# An aspartate loop and a charged helix: designing against a DUF4274 protein

An aspartate sits in a loop of our target, a DUF4274 domain-containing protein from Rhodobacterales, with the ends of two binder helices gathered around it. From there, the site runs across a small nonpolar patch to a helix rich in charged side chains. The starting design is a 75-residue minibinder that reaches all of these regions.

Target sequence: MIVQAGQPDTIIDWLTKQTPETWHRVVMTWNYDHEDKVLSWILTQEKCDKGTAARVFDVEGLGHWLGDDTLVRDPNHLCSIILNNWGRYGSCEFNHSPQDEKEILERTQKHMANGMYVGTPILEVVQYVGSRDAVSEFEAEDGKIVVAFDHWTKTNGIEITN

Starting binder: RGIVPELRRRTARAAFQDDLDELRALLAEAEALLAEMQSGEYGGNYTDVMREKAKALIEKLKKDIRKVEEKQANQ

The two are predicted to dock like this:
């Protein structure tokens, strides 16, 4: 069992040894109140999946970034990284369970009609839905790496029902 | 996903809809959250990054409220 310290560089060192499935599970369970260094690292990896990037965009883009004409110019913003790398992200089709799809599409289209995001893949990003769940024995909890609860319960013969 | 990102999402929706009442309610929520993050009783559960993100949210809310107020004053 590996429990990582809450330091970004320590987590990144550990992530270099992990799979795209684990990276996806980490972004799905990440507490986005924490700093962005770990997310930025994942988003710049060659094997980062579109479903993983779509999750980060859903959390970080659909709040403040969408429609902000200052943030769109920051190349280090997580959403800028996603849009610039989208064409090379992987096709494992990891599901990220998007919410408010009609509203978000409408808002995105209105901003595009006003001349924002020309030539970017933003419409593909905001509509992306993966077809399969990522499986990993690890996930994030409050800025730390932990053993995934559902992996642990299945491995130890414990099932949680609703 | 986190407390501040969820408030950001609600803020963006309210700002897009020019919903002044919701923006003011969100400002009160964000100010209460920051006060908790800065308190001696609960502040240890939060990091400096979380406090800075909450401060940034509050400034964004104030800006969005001013924009909607100006629109309504010009009607």
């Amino acid at each position: 069992m590996i429990v990582q310290a809450g330091q970004p560089d320590t987590i990144i060192d550990w992530l270099t040894k992990q799979t795209p499935e684990t990276w996806h599970r980490v972004v799905m369970t990440w507490n986005y109140d924490h700093e962005d260094k770990v997310l930025s690292w994942i988003l710049t990896q060659e094997k980062c999946d579109k479903g993983t990037a779509a999750r980060v965009f859903d959390v970080e883009g659909l709040g403040h970034w969408l429609g902000d004409d200052t943030l769109v110019r920051d190349p280090n913003h997580l959403c800028s990284i996603i849009l610039n790398n989208w064409g090379r992200y992987g096709s494992c089709e990891f599901n990220h369970s998007p919410q408010d799809e009609k509203e978000i599409l409408e808002r995105t289209q209105k901003h595009m009609a006003n001349g924002m995001y020309v030539g970017t893949p933003i419409l593909e990003v905001v509509q992306y839905v993966g077809s399969r769940d990522a499986v990993s024995e690890f996930e994030a909890e409050d800025g730390k790496i932990v053993v995934a609860f559902d992996h642990w319960t299945k491995t130890n013969g414990i099932e949680i029902t609703n | 996903r986190g407390i501040v990102p969820e408030l950001r999402r609600r803020t963006a929706r309210a700002a897009f809809q020019d919903d002044l009442d919701e923006l003011r309610a969100l400002l009160a929520e964000a100010e209460a959250l920051l006060a908790e993050m800065q308190s001696g009783e609960y502040g240890g559960n939060y990091t400096d990054v979380m406090r800075e993100k909450a401060k940034a949210l509050i400034e964004k809310l104030k800006k969005d409220i001013r924009k909607v107020e100006e629109k309504q004053a010009n009607q």

Every structure and every effect on binding here is a computer model's prediction, not a measurement. Each variant makes one swap in the parent, the best design so far, and is judged against it. All swaps are in the binder.

## Around the aspartate loop

Problem: Binder V4 lies near the start of helix 1. What does V4→P do?

Solution: The swap is predicted to be severely damaging. Valine rests against target D33 and hydrogen-bonds to it through the backbone. With proline, the model cannot place the binder reliably. Proline has no backbone NH to donate, so losing that bond is a plausible cause.

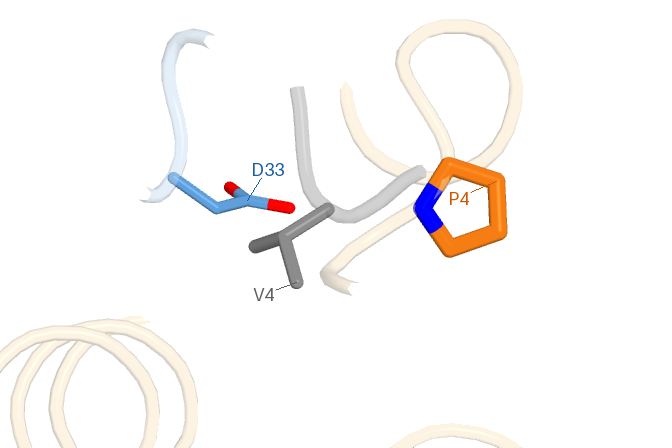
V4→P beside target D33, with the old side chain in gray, the new one in orange and the target in blue. The close-ups each come from a single predicted structure, whose polar contacts are dashed; the text counts only contacts that most of the models share.

Problem: Binder K53 reaches the same loop from helix 3. What happens with K53→A?

Solution: Computed binding drops sharply. Lysine hydrogen-bonds to the backbone of target Y32 and H34, lies against D33 and forms a salt bridge with D36. The alanine variant has no dependable docking arrangement. A methyl group offers neither reach nor charge, which probably leaves the loop without an anchor.

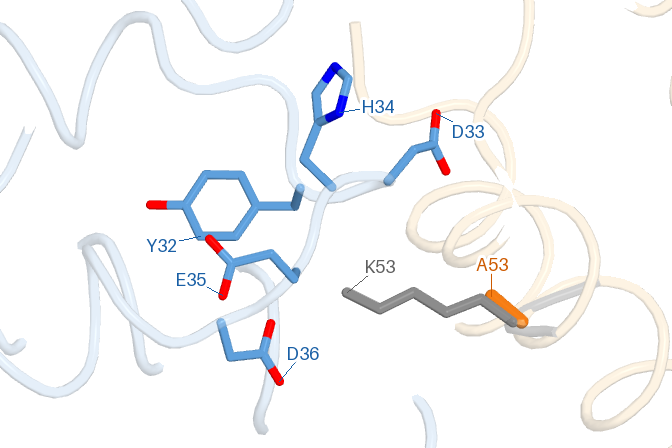
K53→A, laid onto the parent's pose, with target Y32, D33, H34, E35 and D36.

## Along helix 1

Problem: Binder R9 sits toward the middle of the interface. How does R9→E fare?

Solution: The predicted effect is negative. Arginine forms salt bridges with target D58 and D100, hydrogen-bonds to the backbone of D58 and Q99, and touches L62. Glutamate gives these up and puts a negative charge near D100, where repulsion is likely. Binder R8 gains contact with target G63 and binder R1 moves clear of target R55, evidently without compensating.

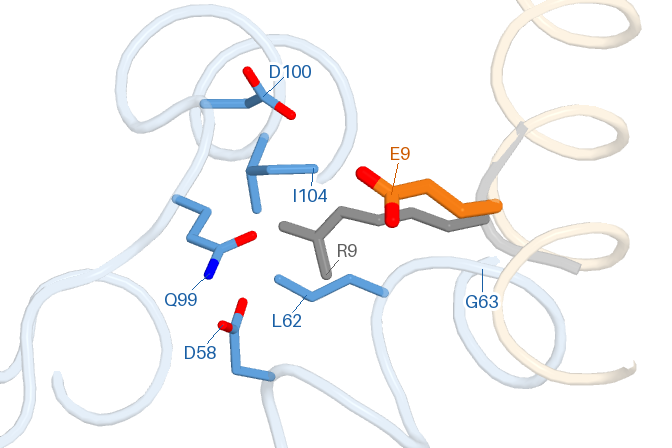
R9→E among target D58, L62, G63, Q99, D100 and I104.

Problem: One turn along the helix is binder A12. What comes of A12→V?

Solution: The variant is far less likely to bind, by the model. Alanine sits against target G63, and with valine no convincing complex emerges. Glycine lets a neighboring helix approach closely, so a branched side chain may simply not fit. Valine also favors helices less than alanine does.

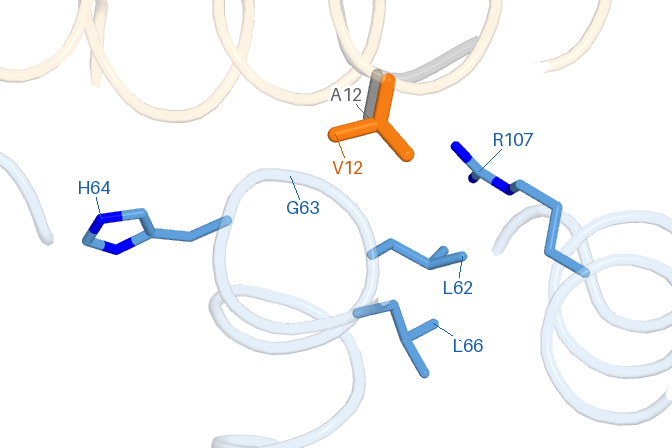
A12→V near target L62, G63, H64, L66 and R107.

Problem: Binder F16 faces the target's charged helix. What is the effect of F16→H?

Solution: Computed binding goes down. Phenylalanine lies against target R107 and K110, whose long side chains offer hydrocarbon surface as well as positive tips. Histidine keeps only R107. Its smaller, more polar ring seems less able to span the pair.

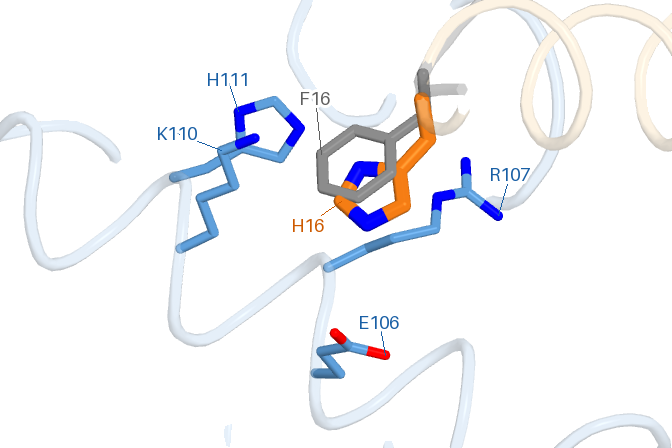
F16→H with target E106, R107, K110 and H111.

Problem: Binder R13 points toward the acidic side of that helix. How does the model judge R13→N?

Solution: It predicts a damaging change. Arginine forms salt bridges with target D100 and E103, whereas the short, neutral asparagine only grazes E103 and R107. In helix 3, binder V49 also loses its contact with target H34, and K53 no longer rests on D33. The lost charge pairing is a likely contributor.

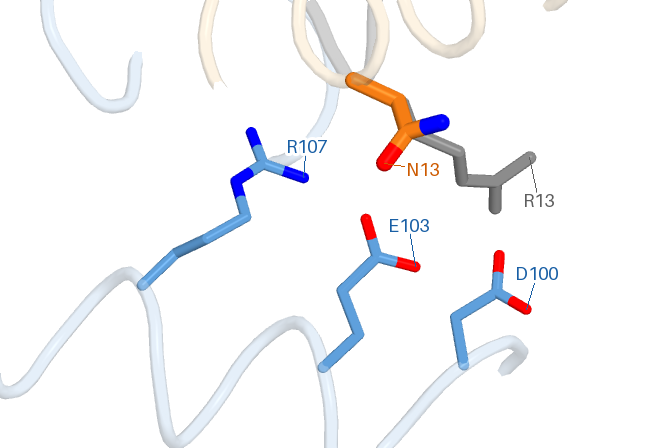
R13→N facing target D100, E103 and R107.

Problem: Back at binder position 16, what does F16→R do?

Solution: The predicted effect is strongly negative. Where phenylalanine leans on target R107 and K110, the arginine variant yields no trustworthy placement at all. Adding a positive charge beside these basic residues probably causes repulsion.

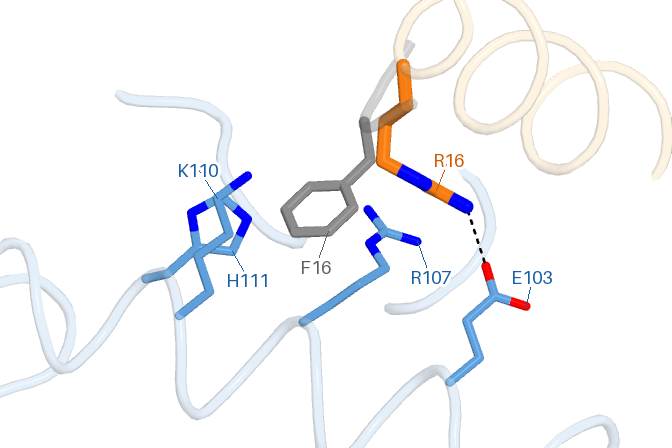
F16→R near target E103, R107, K110 and H111.

Problem: What follows from R13→P, inside binder helix 1?

Solution: Computed binding falls steeply. The swap removes the side chain that pairs with target D100 and E103, and the model no longer settles on a complex. Proline also interrupts a helix's backbone hydrogen bonding, which may explain why it costs more than asparagine.

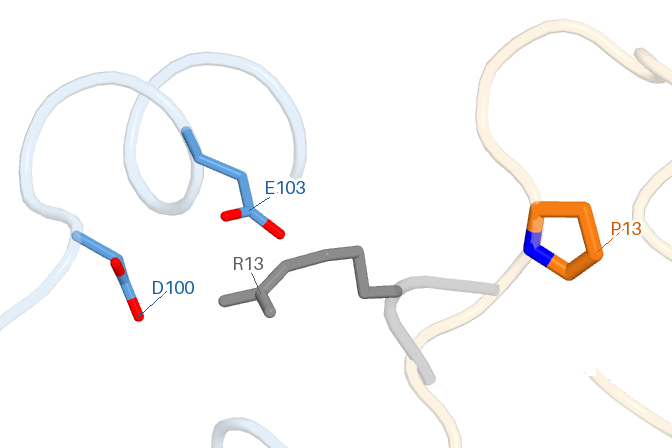
R13→P, laid onto the parent's pose, with target D100 and E103.

## Between the loop and the valine patch

Problem: Binder P5 occupies the first turn of helix 1. What happens with P5→Q?

Solution: The swap is predicted to be advantageous, and this variant becomes the parent. Proline touches target Y32 and V59. Glutamine keeps both, adds a hydrogen bond from its own backbone to D33, and forms another to the backbone of V59. The freed NH and the polar side chain plausibly both help.

The surroundings shift too. Binder R8 gains contact with target G63 as A12 loses it, and the hydrogen bonds from binder R1 to target Y32 and from R9 to the Q99 backbone disappear.

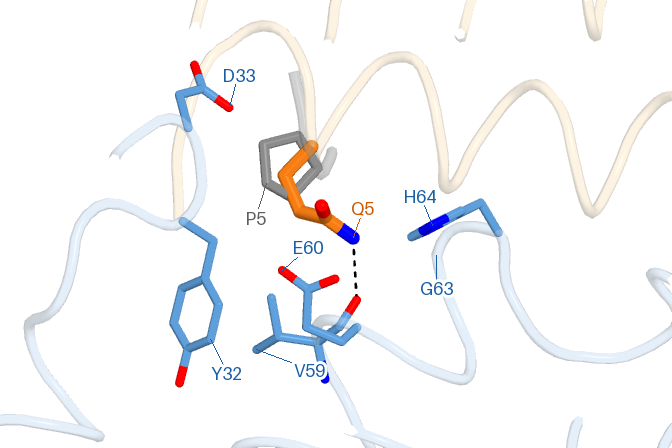
P5→Q among target Y32, D33, V59, E60, G63 and H64.

Problem: With glutamine now at binder position 5, how does Q5→R compare?

Solution: It is less likely to bind, by the model. Arginine retains the contacts with target Y32 and V59 and the backbone bond to D33, and binder K60 gains contact with target H64. The hydrogen bond to the V59 backbone is gone, however, suggesting that glutamine's side chain matters in its own right.

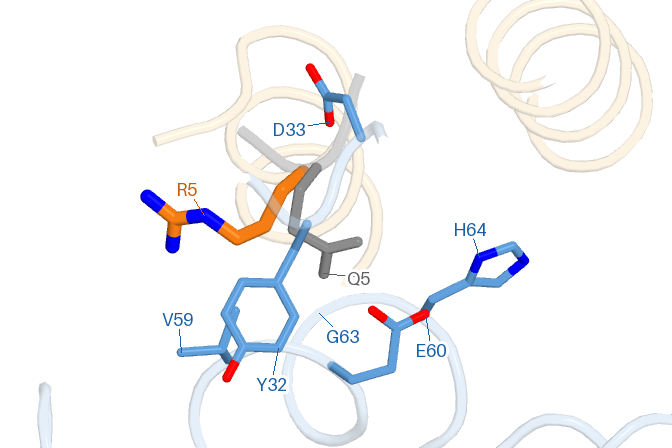
Q5→R with target Y32, D33, V59, E60, G63 and H64.

## Across the charged surface

Problem: What does R9→Q do in the parent carrying Q5?

Solution: It is predicted to be tolerated, about level with the parent, and is not carried forward. In this background, binder R9 only brushes target L62, G63 and Q99. Glutamine settles against L62 and G63, with a backbone-to-backbone hydrogen bond to G63, while binder K60 gains a salt bridge with target D68. A positive charge appears optional here, although the negative one fared poorly in the earlier parent.

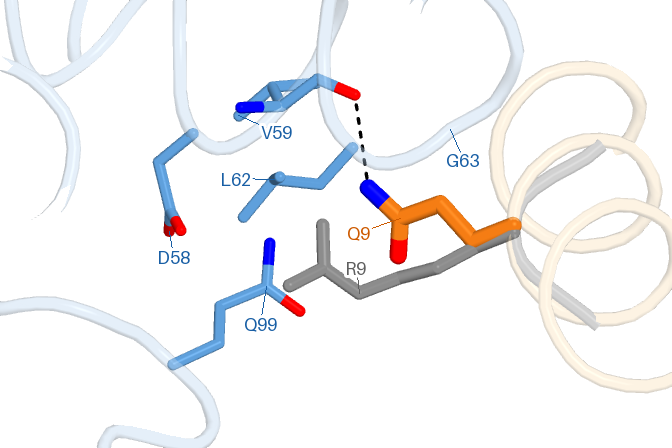
R9→Q beside target D58, V59, L62, G63 and Q99.

Problem: What is the result of R13→K, which changes the side chain but keeps its charge?

Solution: Computed binding is essentially unchanged, and the parent keeps R13. Arginine's salt bridges with target D100 and E103 give way to a faint contact between lysine and E103. Meanwhile, binder R9 forms its own salt bridge with E103, so this neighbor may be covering for the loss.

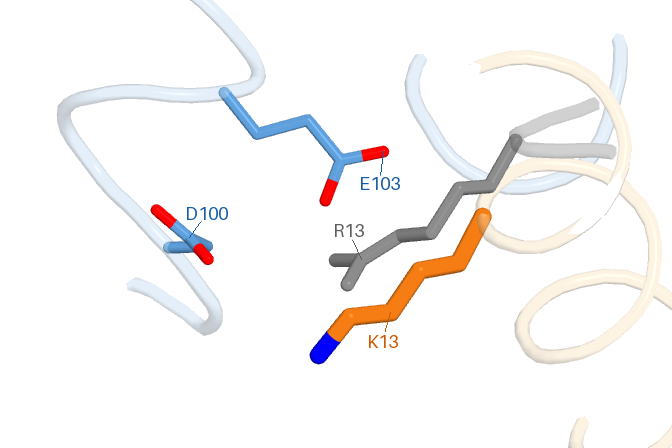
K13 replacing R13 opposite target D100 and E103.

Problem: How does F16→D fare against the target's basic residues?

Solution: The predicted effect is neutral, and F16 stays. In this parent, phenylalanine touches target R107, K110 and H111. Aspartate keeps R107 and engages K110 through a salt bridge and a backbone hydrogen bond, while binder R9 pairs with target E103. Charge attraction seems able to stand in for the ring's surface contact.

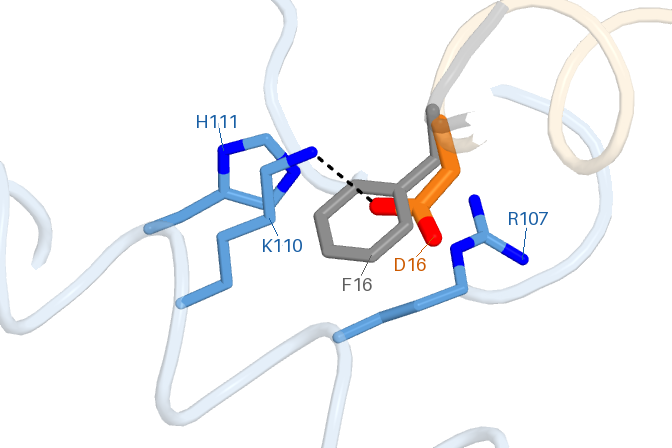
F16→D with target R107, K110 and H111.

## The loop and the binder's N-terminus

Problem: Returning to binder helix 3, what comes of K53→H?

Solution: The swap is predicted to be damaging. Histidine still rests on target D33 and hydrogen-bonds to its backbone, but it loses lysine's bonds to the Y32 and H34 backbone and the salt bridge with D36. Together with the alanine result, this suggests that the loop prefers a long side chain with a positive tip.

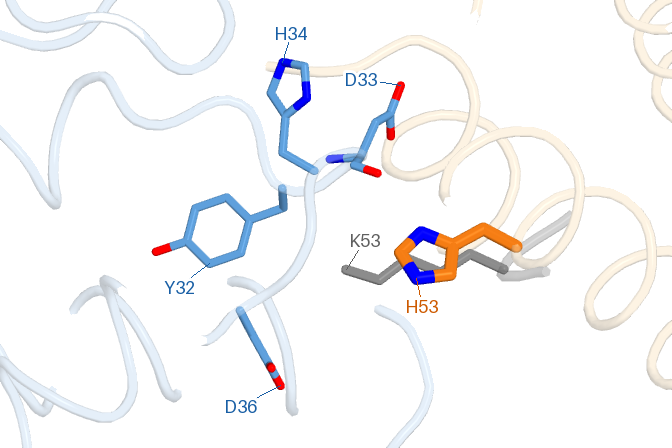
K53→H next to target Y32, D33, H34 and D36.

Problem: Binder R1 lies in the short loop before helix 1. What does R1→M do?

Solution: Computed binding goes up, and this variant becomes the parent. Arginine makes a backbone-to-backbone hydrogen bond with target W30 but sits near the like charge of R55. Methionine makes its backbone bond with Y32 instead and lies against V59. Binder R9 also gains a salt bridge with target E103. Trading a repulsive charge for a nonpolar contact is a reasonable explanation for the gain.

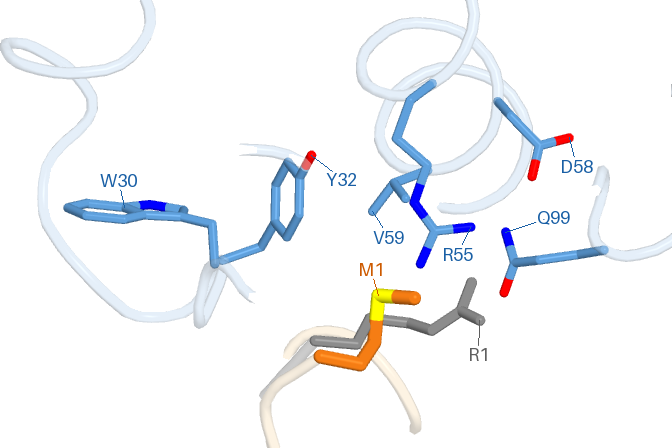
R1→M among target W30, Y32, R55, D58, V59 and Q99.

## The basic patch

Problem: In the parent carrying M1 and Q5, what happens with F16→L?

Solution: The variant is less likely to bind, by the model. Phenylalanine contacts both target R107 and K110, but leucine holds only R107, as histidine did. Being hydrophobic is apparently not enough, and the broad, flat ring may be what bridges the pair.

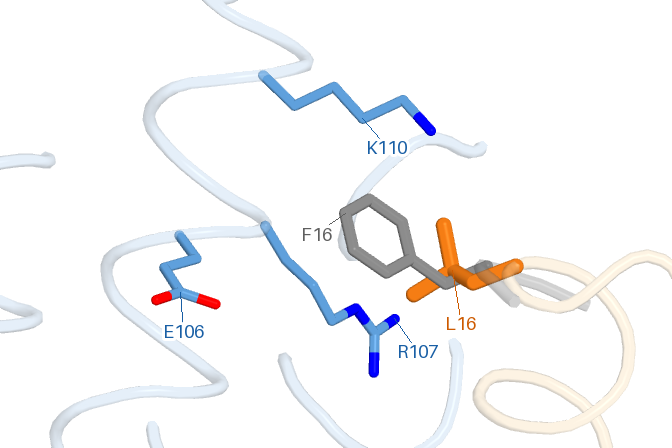
F16→L with target E106, R107 and K110.

Problem: What is the effect of F16→Q in the same parent?

Solution: The predicted effect is negative. Phenylalanine's contacts with target R107 and K110 dwindle to glancing ones with those residues and H111. Glutamine has neither the ring's surface nor aspartate's charge, which probably leaves it little to hold on with.

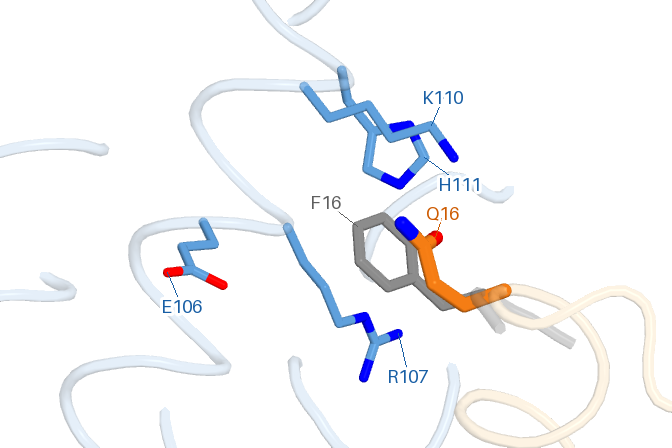
F16→Q facing target E106, R107, K110 and H111.

## What this target wants from a binder

The best design overall carries R1→M + P5→Q. It is far more likely to bind than the starting design, by the model, and its interface is predicted with confidence.

Final binder: MGIVQELRRRTARAAFQDDLDELRALLAEAEALLAEMQSGEYGGNYTDVMREKAKALIEKLKKDIRKVEEKQANQ

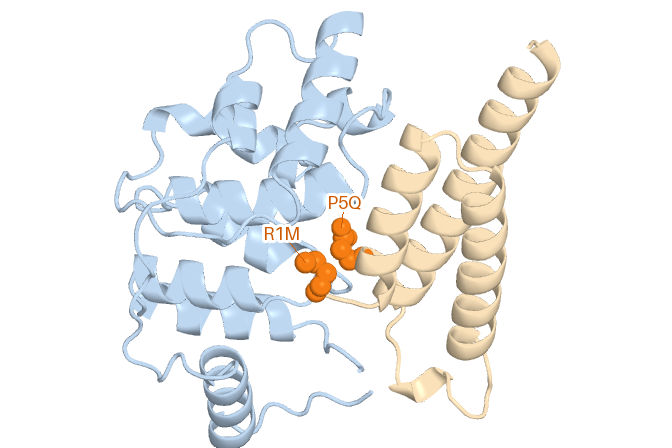
The final complex, with the target in pale blue, the binder in pale orange and the changed side chains as orange spheres.

The predictions favor a binder that surrounds the target's D33 loop. Binder I3, V4 and Q5 hydrogen-bond to D33 through their backbones, while M50 and V49 touch D33 and E35. Lysine is preferred at position 53, where it reaches the loop backbone and D36. Beside target V59, the model favors methionine over arginine at position 1, and glutamine over proline or arginine at position 5.

Farther along helix 1, the predictions favor small alanine at position 12 and a long, positive side chain at 13, facing target E103. Position 9 accepts arginine or glutamine. Position 16 does best when it engages both target R107 and K110, with phenylalanine or, in the one background tested, aspartate.

The computed results argue against proline at 4 or 13, valine at 12, and shorter, uncharged replacements at 13 or 53. At 16, they disfavor histidine, leucine and glutamine. They also warn against placing like charges together, whether glutamate at 9 near target D100, arginine at 1 near R55, or arginine at 16 beside R107 and K110.